Designing an antibody against a PaaI family thioesterase

How can an antibody grip a surface made mostly of loops, where acidic and amide side chains lie beside exposed hydrophobic ones? It must cover the greasy patches while replacing the water it strips from polar groups. The target here is a PaaI family thioesterase from Eubacteriales.

Target sequence: MVDLNLLEAGNVWKFIGMEIVRNSEGRPGVQVINTNNLRQVYGAMHGGIISMAVDAAGAVVVNEHVGRDFAVSTVELKVNYLLPVIDSDIVVYAKIVKKGKRLMVTTVEVLDNMANIVAVGIVTYIVKPIDNSSK

Starting antibody variable domains: VH: EVQLVESGGGLIQPGGSLRLSCAASGLPLSDYYISWVRQAPGKGLEWVSVIGQEGKTAYADSVKGRFTISRDNSKNTLYLQMNSLRAEDTAVYYCARESNKGRSWGQGTLVTVSS VL: DIQMTQSPSSLSASVGDRVTITCQASQDIKVRLNWYQQKPGKAPKLLIYDATSLQTGVPSRFSGSGSGTDFTFTISSLQPEDIATYYCQQGFRFPYTFGQGTRLEIK

In silico complex, binder last:
């Protein structure tokens, strides 16, 4: 099994407080607690934070799928922001919709504490084998 | 300044219906989670219902199927329709802006369900 | 639903005492735990949000700690005006449930 703790240990994840959570079925997602440091000038969660969570959620499901022998890098990210995130945290879940040879395409939903969809995204990842020949 | 003012409480017989109102000023209700929280005399606080963005709602199990929360955005007013009232629904009902960081409370309105 | 268990149900203490109240969640709620003070005939007043953050205008003798499932509320030096009932509430997942309350009295 892929050790998703490596993602949580990342400096950016720690900096904004992104954490892996699991739903009732054990499926992993990404949670961001909406602290004051993440808010834009009018009090909603900054769209850039939401975009980072979208990218992270896609990376979680792709890393879990391909395993630790592959490196995963984002190629393209598109996010549509549908509702402001003011009095809520977010939880983000991704689904792989295309499993190509080198490319993984995910769709992403960003949910508030009421399970309203507050943003949607499509993220493309490139997947490359990790070169283990050097020792 | 945010103000929330509850009204519509009163005395009603078991099985009856009552509609509570919460008038808001200083915030557009459509952008926020607004909840009803109740407190029976001498008892603790009980979350009752919430309405959020896009009109999505949630209810405590104790009131599910009997109470309906709604919102009129043109009047910036929240409602709680209470049907099939029981003696255990007797409480002060507060409306509140519900935030993951706590909330702003109204003053409350008393509902008494008694024969 | 997430159940919140508060301890003790009532507590007597003297002015100047350190007072501690605990709250346990039935599942991991991260830091999303709020503490309220309620005096008779009044609406509850938020004291602490997100486990440790003091609400504006709340005296520094009030504090909170904890994360996950176990949380603590502390009054460092009890004052006469602190007689009230105290509630914890989780803000992690709807419904945002309350503990049963702790009634605080002066000896």
């Amino acid at each position: 099994m892929v050790d998703l703790n490596l993602l949580e240990a990342g400096n950016v994840w720690k900096f904004i407080g992104m954490e892996i959570v699991r739903n009732s079925e054990g499926r992993p997602g990404v949670q961001v607690i909406n602290t004051n440091n993440l808010r834009q000038v009018y009090g909603a969660m900054h769209g850039g934070i939401i975009s980072m969570a979208v990218d992270a959620a896609g990376a979680v499901v792709v890393n879990e799928h391909v395993g630790r022998d592959f490196a995963v890098s984002t190629v393209e990210l598109k996010v549509n922001y549908l509702l402001p995130v003011i009095d809520s945290d977010i939880v983000v879940y991704a689904k792989i919709v295309k499993k190509g040879k080198r490319l993984m395409v995910t769709t992403v939903e960003v949910l508030d504490n009421m399970a309203n969809i507050v943003a949607v995204g499509i993220v493309t990842y490139i997947v490359k084998p990790i070169d283990n020949s050097s020792k | 300044e945010v103000q929330l003012v509850e009204s519509g409480g009163g005395l009603i017989q078991p099985g009856g219906s009552l509609r509570l109102s919460c008038a808001a000023s200083g915030l557009p209700l459509s952008d926020y989670y607004i909840s009803w929280v109740r407190q029976a005399p001498g008892k603790g606080l009980e979350w009752v219902s919430v309405i959020g963005q896009e009109g999505k709602t949630a209810y405590a199990d104790s009131v599910k199927g009997r109470f309906t929360i709604s919102r009129d955005n043109s009047k910036n007013t929240l409602y709680l329709q209470m049907n099939s009232l029981r003696a255990e629904d007797t409480a002060v009902y507060y409306c509140a802006r519900e935030s993951n960081k706590g909330r702003s409370w109204g003053q409350g309105t008393l509902v008494t369900v008694s024969s | 639903d997430i159940q919140m268990t508060q301890s003790p149900s009532s507590l007597s203490a003297s002015v100047g005492d350190r007072v501690t109240i605990t709250c346990q969640a039935s599942q991991d709620i991260k830091v999303r735990l709020n503490w309220y003070q309620q005096k008779p005939g009044k609406a509850p007043k938020l004291l602490i949000y997100d486990a440790t953050s003091l609400q504006t205008g709340v005296p520094s003798r009030f504090s909170g700690s904890g994360s996950g499932t176990d949380f603590t509320f502390t009054i460092s030096s009890l004052q006469p005006e602190d007689i009230a009932t105290y509630y914890c509430q989780q803000g992690f997942r709807f419904p945002y449930t309350f503990g049963q309350g702790t009634r605080l009295e002066i000896k």

All structures and binding effects here come from computation, not experiment. Numbering runs sequentially along each chain, without an antibody numbering scheme. Each round alters the incumbent, the best design so far.

Heavy-chain Gln53 touches the target's Leu83 and hydrogen-bonds to Pro84 and Asn116, while light-chain Arg32 forms a salt bridge with its Asp89. How would you rate changing glutamine 53 to tyrosine and arginine 32 to leucine? Very harmful, by prediction, so the starting design stays. The model cannot place the variant reliably. Removing polar partners on both chains may explain this.

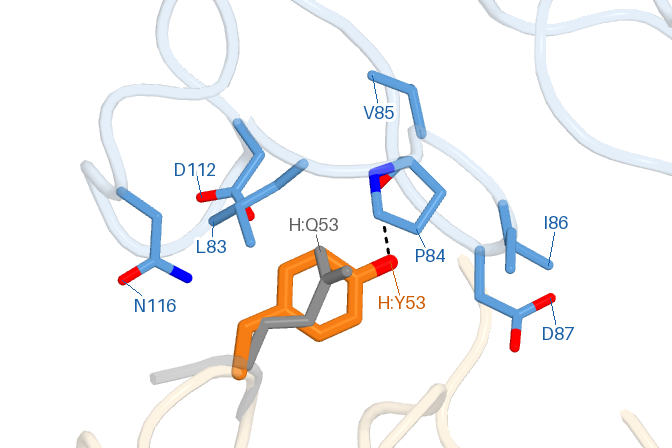
Heavy-chain glutamine 53 to tyrosine near target Leu83, Pro84 and Asn116, with the old side chain gray, the new one orange and target residues blue. Dashes in these pictures mark polar contacts in a single prediction; a bond that most other predictions lack is treated as absent in the text.

Heavy-chain Val50 rests against target Met114, Thr57 grazes it, and Ser99 meets target Asp87. Will valine 50 to glutamine, threonine 57 to serine and serine 99 to phenylalanine strengthen binding? Yes, the prediction improves, and all three are carried forward. Heavy-chain Phe99 spreads across target Ile86, Asp87 and Ser88, while the other two keep similar contacts. The added coverage may help, but no change is tested alone.

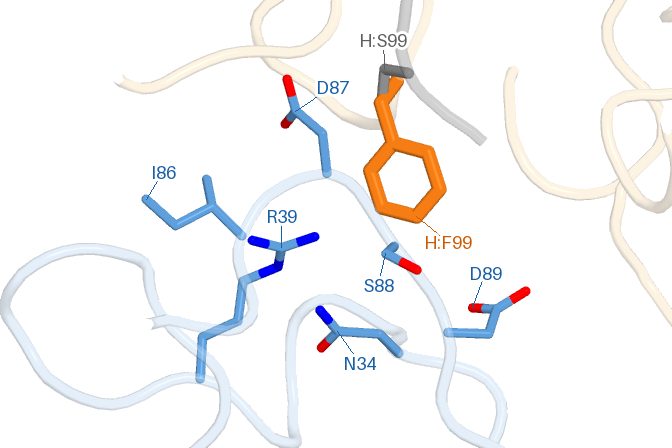
Heavy-chain serine 99 to phenylalanine beside target Ile86, Asp87 and Ser88.

Heavy-chain Tyr33 lies against target Asp87, Ser88 and Met114, hydrogen-bonding to Asp112 and, through its backbone, to Asp87. Light-chain Tyr49 hydrogen-bonds to target Asn36. What is your call on tyrosine 33 to lysine with tyrosine 49 to threonine? Cut them; predicted binding worsens. The lysine forms a salt bridge with Asp112, but neighboring packing thins and the threonine finds no steady partner. The new charge pair apparently cannot repay those losses.

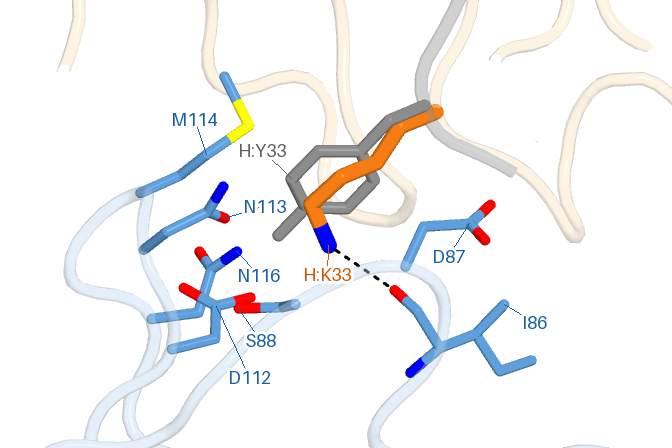
Heavy-chain tyrosine 33 to lysine among target Ile86, Asp112 and Met114.

Heavy-chain Tyr33 and Phe99 both touch target Asp87 and Ser88. Is tyrosine 33 to leucine with phenylalanine 99 to alanine neutral? No, it is predicted to be strongly detrimental and is dropped. Leucine still reaches Asp87 and Met114 but has no hydroxyl for Asp112, and alanine only brushes Asp87. Either loss could contribute.

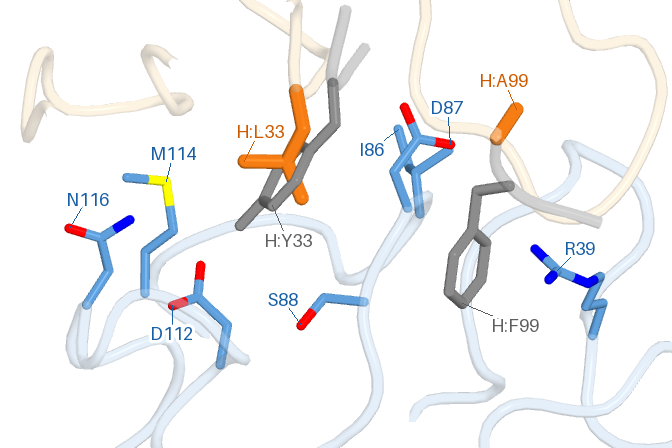
Heavy-chain tyrosine 33 to leucine and phenylalanine 99 to alanine around target Asp87, Ser88 and Asp112.

Heavy-chain Ala58 just reaches target Met114, and light-chain Arg93 has no steady contact. With alanine 58 to lysine and arginine 93 to lysine, does the variant retain less affinity than the incumbent? No, it is predicted to hold more, and becomes the incumbent. Heavy-chain Lys58 lies against Met114, while light-chain Lys93 still has no partner. Lysine's long hydrocarbon stem plausibly helps cover the methionine, though the two changes are not separated.

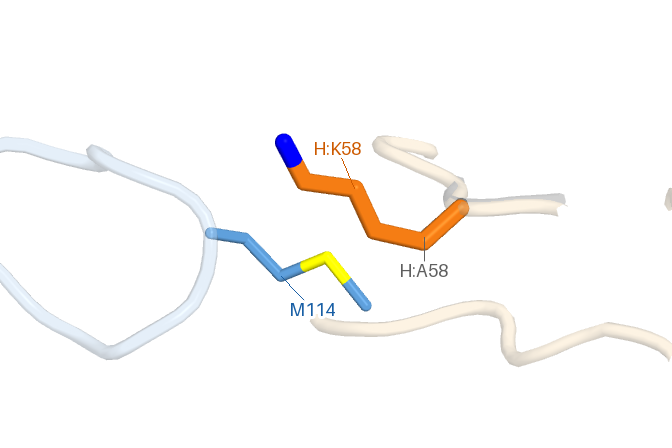
Heavy-chain alanine 58 to lysine beside target Met114.

Heavy-chain Asp31 grazes target Ile86, heavy-chain Asn100 touches target Arg39 and hydrogen-bonds to the Asn34 backbone, and light-chain Val31 skims target Ile33 and Thr35. How do aspartate 31 to asparagine, asparagine 100 to aspartate and valine 31 to asparagine rate together? Very harmful in the model, so they are discarded. Both new asparagines remain peripheral. The aspartate pairs with Arg39, but the Asn34 bond disappears, along with some aromatic contacts elsewhere. Bringing another acid to this acidic region may cost more than the bridge returns.

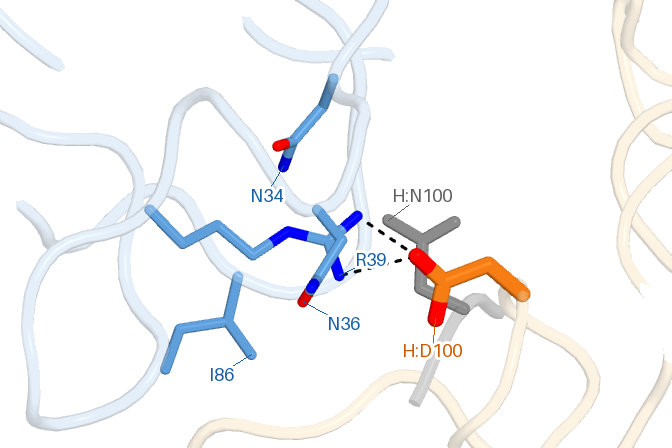
Heavy-chain asparagine 100 to aspartate near target Asn34 and Arg39.

Heavy-chain Tyr33 links target Asp112 and Met114, while light-chain Arg32 now engages target Ile33, Asn34 and Asp89. Will tyrosine 33 to histidine and arginine 32 to tyrosine give a stronger grip? No, the computed result is far worse, and the incumbent stands. No dependable binding geometry emerges. Histidine is shorter than tyrosine, and tyrosine lacks arginine's charge, so both aspartates may lose their partners.

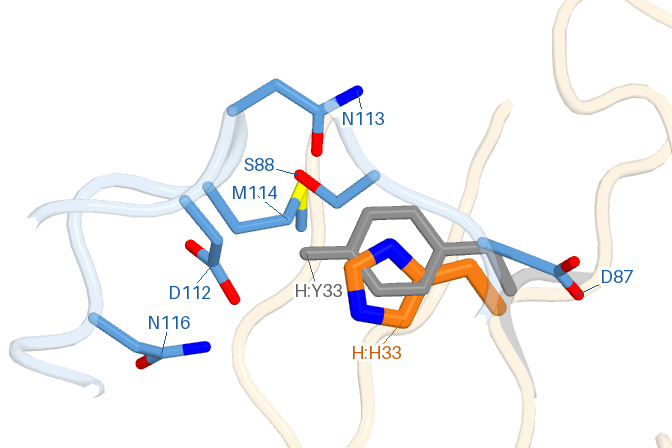
Heavy-chain tyrosine 33 to histidine near target Asp87, Asp112 and Met114.

Heavy-chain Arg97 forms a salt bridge with target Asp87, and light-chain Val31 sits lightly by target Ile33 and Thr35. Would you keep or cut arginine 97 to histidine with valine 31 to tyrosine? Cut; modelled binding falls sharply. Histidine offers Asp87 only a hydrogen bond, and the tyrosine makes no lasting contact. A mostly uncharged ring is probably a poor substitute for arginine here.

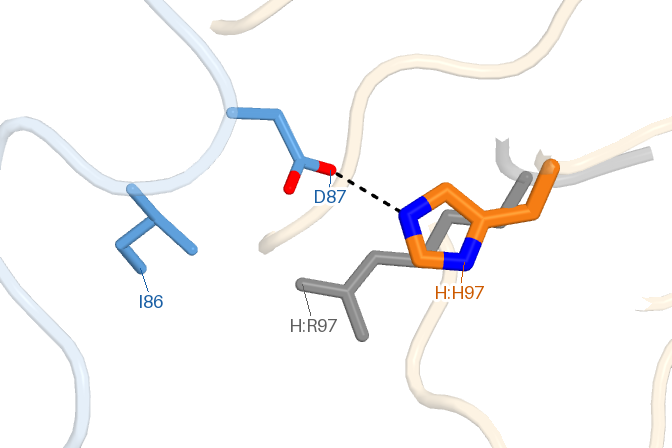
Heavy-chain arginine 97 to histidine beside target Ile86 and Asp87.

Heavy-chain Tyr33 and Arg97 both engage target Asp87. Is tyrosine 33 to isoleucine with arginine 97 to tyrosine neutral for binding? No, the predicted damage is large, and neither is kept. Isoleucine only grazes Asp87, Ser88 and Met114, while the new tyrosine has no steady contact. Losing both the Asp112 hydrogen bond and the Asp87 bridge is a likely cause.

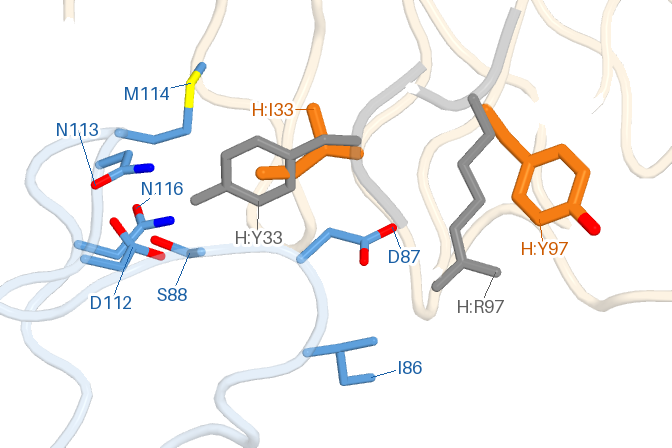
Heavy-chain tyrosine 33 to isoleucine and arginine 97 to tyrosine near target Asp87, Asp112 and Met114.

Heavy-chain Gln50 and Lys56 both touch target Met114, and the lysine also hydrogen-bonds to Asn116 and the Ala115 backbone. Does glutamine 50 to leucine with lysine 56 to tyrosine leave less affinity? Yes, far less by prediction, so the incumbent remains. The variant's placement is uncertain. A rigid ring may be unable to copy lysine, which lays its stem on methionine while its tip donates hydrogen bonds.

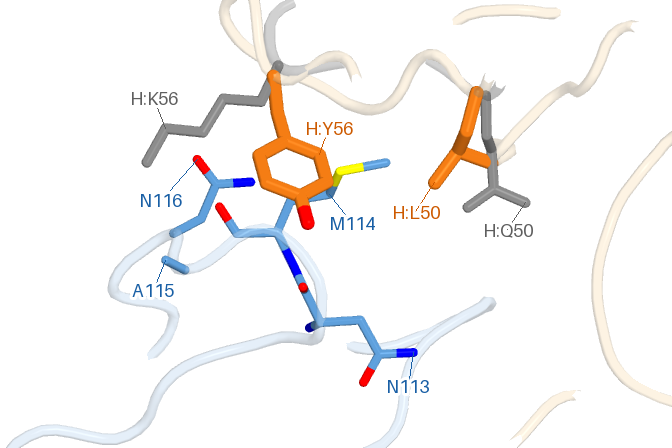
Heavy-chain lysine 56 to tyrosine and glutamine 50 to leucine, overlaid on the earlier design's pose near target Met114, Ala115 and Asn116.

Heavy-chain Arg97 pairs with target Asp87, and light-chain Asp50 brushes target Thr35. How would you rate arginine 97 to lysine with aspartate 50 to asparagine? Very harmful, the model suggests, and both are dropped. It finds no trustworthy arrangement, so contacts cannot explain the loss. Arginine's reach and flat, forked tip may matter beyond its charge, although the light-chain change could also be responsible.

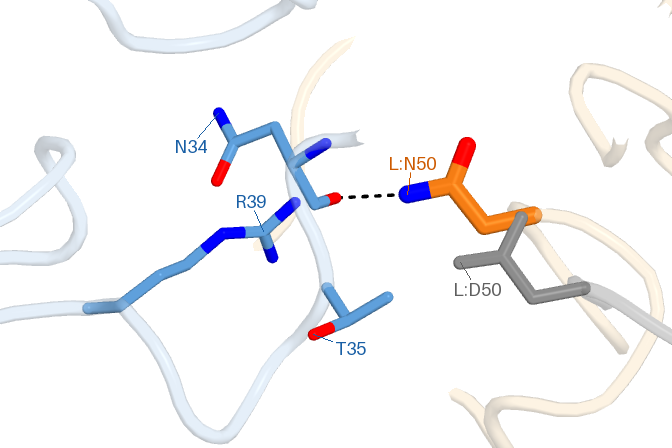
Light-chain aspartate 50 to asparagine near target Asn34, Thr35 and Arg39.

Heavy-chain Tyr33 and light-chain Phe94 both contact target Met114, the latter also Asn113, while light-chain Val31 skims target Ile33. Will tyrosine 33 to leucine, valine 31 to leucine and phenylalanine 94 to aspartate tighten binding? No, it is expected to be much weaker, and the set is rejected. Light-chain Leu31 gains packing against Ile33, but light-chain Phe92 loses it. The Asp112 bond goes, and the aspartate makes no steady contact, probably suiting methionine poorly.

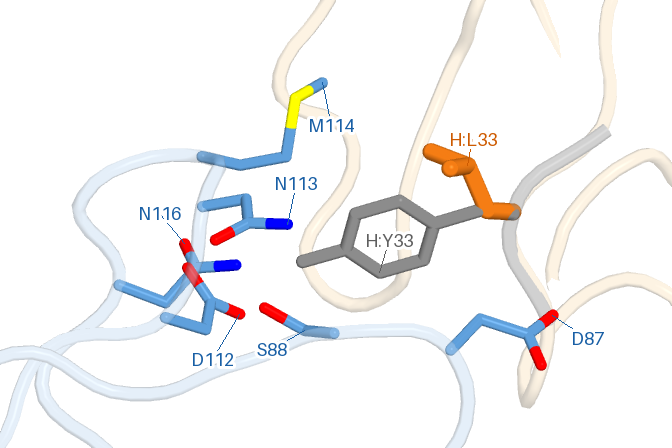
Heavy-chain tyrosine 33 to leucine near target Asp87, Asp112 and Met114.

Heavy-chain Tyr33 helps cover target Met114, which heavy-chain Gly52 only just reaches. What is your call on tyrosine 33 to arginine with glycine 52 to leucine? Cut; predicted binding is far worse. The complex cannot be modelled with confidence. Losing the ring or crowding the glycine's space could be at fault.

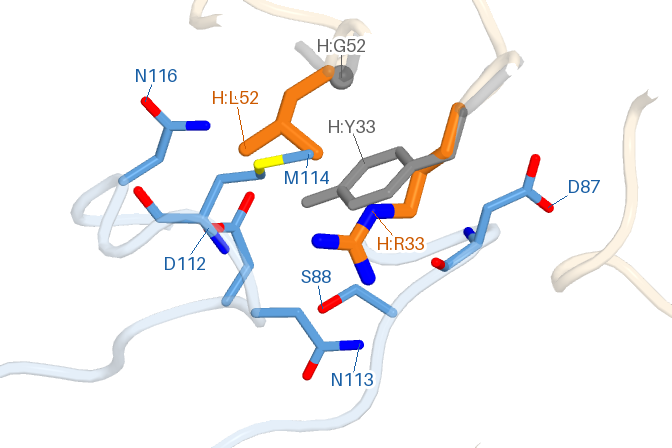
Heavy-chain tyrosine 33 to arginine and glycine 52 to leucine, overlaid on the earlier design's pose near target Asp112 and Met114.

Heavy-chain Gln50 rests on target Met114, and heavy-chain Phe99 on target Asp87 and Ser88. Is glutamine 50 back to valine with phenylalanine 99 to alanine neutral? No, it is predicted to be beneficial, and both are kept. Valine maintains the Met114 contact, alanine hardly meets Asp87, and heavy-chain Tyr33 gains a hydrogen bond to Ser88. The smaller residues may let that tyrosine settle better. Phenylalanine is therefore dispensable here, which suggests that leucine at heavy-chain 33 was the greater problem when it accompanied this alanine.

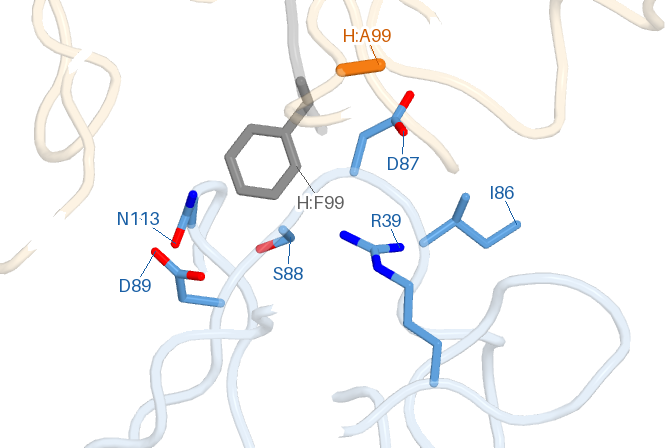
Heavy-chain phenylalanine 99 to alanine near target Ile86, Asp87 and Ser88.

This variant is the best overall, predicted to bind far better than the start and with a confidently modelled interface. It differs from the start by heavy-chain Ser57, Lys58 and Ala99 and light-chain Lys93.

Final sequences: VH: EVQLVESGGGLIQPGGSLRLSCAASGLPLSDYYISWVRQAPGKGLEWVSVIGQEGKSKYADSVKGRFTISRDNSKNTLYLQMNSLRAEDTAVYYCAREANKGRSWGQGTLVTVSS VL: DIQMTQSPSSLSASVGDRVTITCQASQDIKVRLNWYQQKPGKAPKLLIYDATSLQTGVPSRFSGSGSGTDFTFTISSLQPEDIATYYCQQGFKFPYTFGQGTRLEIK

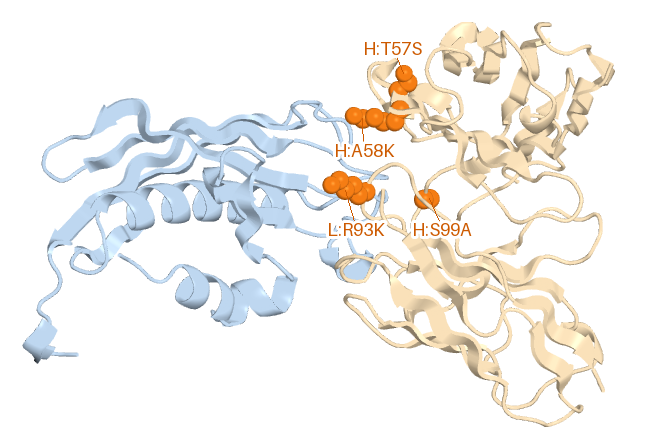
The final complex, with the target pale blue, the antibody pale orange and side chains that differ from the start as orange spheres.

What does this target want? The predictions favor tyrosine at heavy-chain 33, combining ring packing with hydrogen bonds to target Ser88 and Asp112, and arginines at heavy-chain 97 and light-chain 32 for target Asp87 and Asp89. They favor surrounding target Met114 with heavy-chain Val50, the stems of heavy-chain Lys56 and Lys58, and light-chain Phe94. Heavy-chain Gln53 and Lys56 supply hydrogen bonds around target Asn116, while heavy-chain 99 can stay small.

Because changes came in groups, these assignments remain inferences. The predictions argue against replacing the central tyrosine or arginines, even with similar residues, putting an acid beside Met114, or trading established packing and hydrogen bonds for a new salt bridge.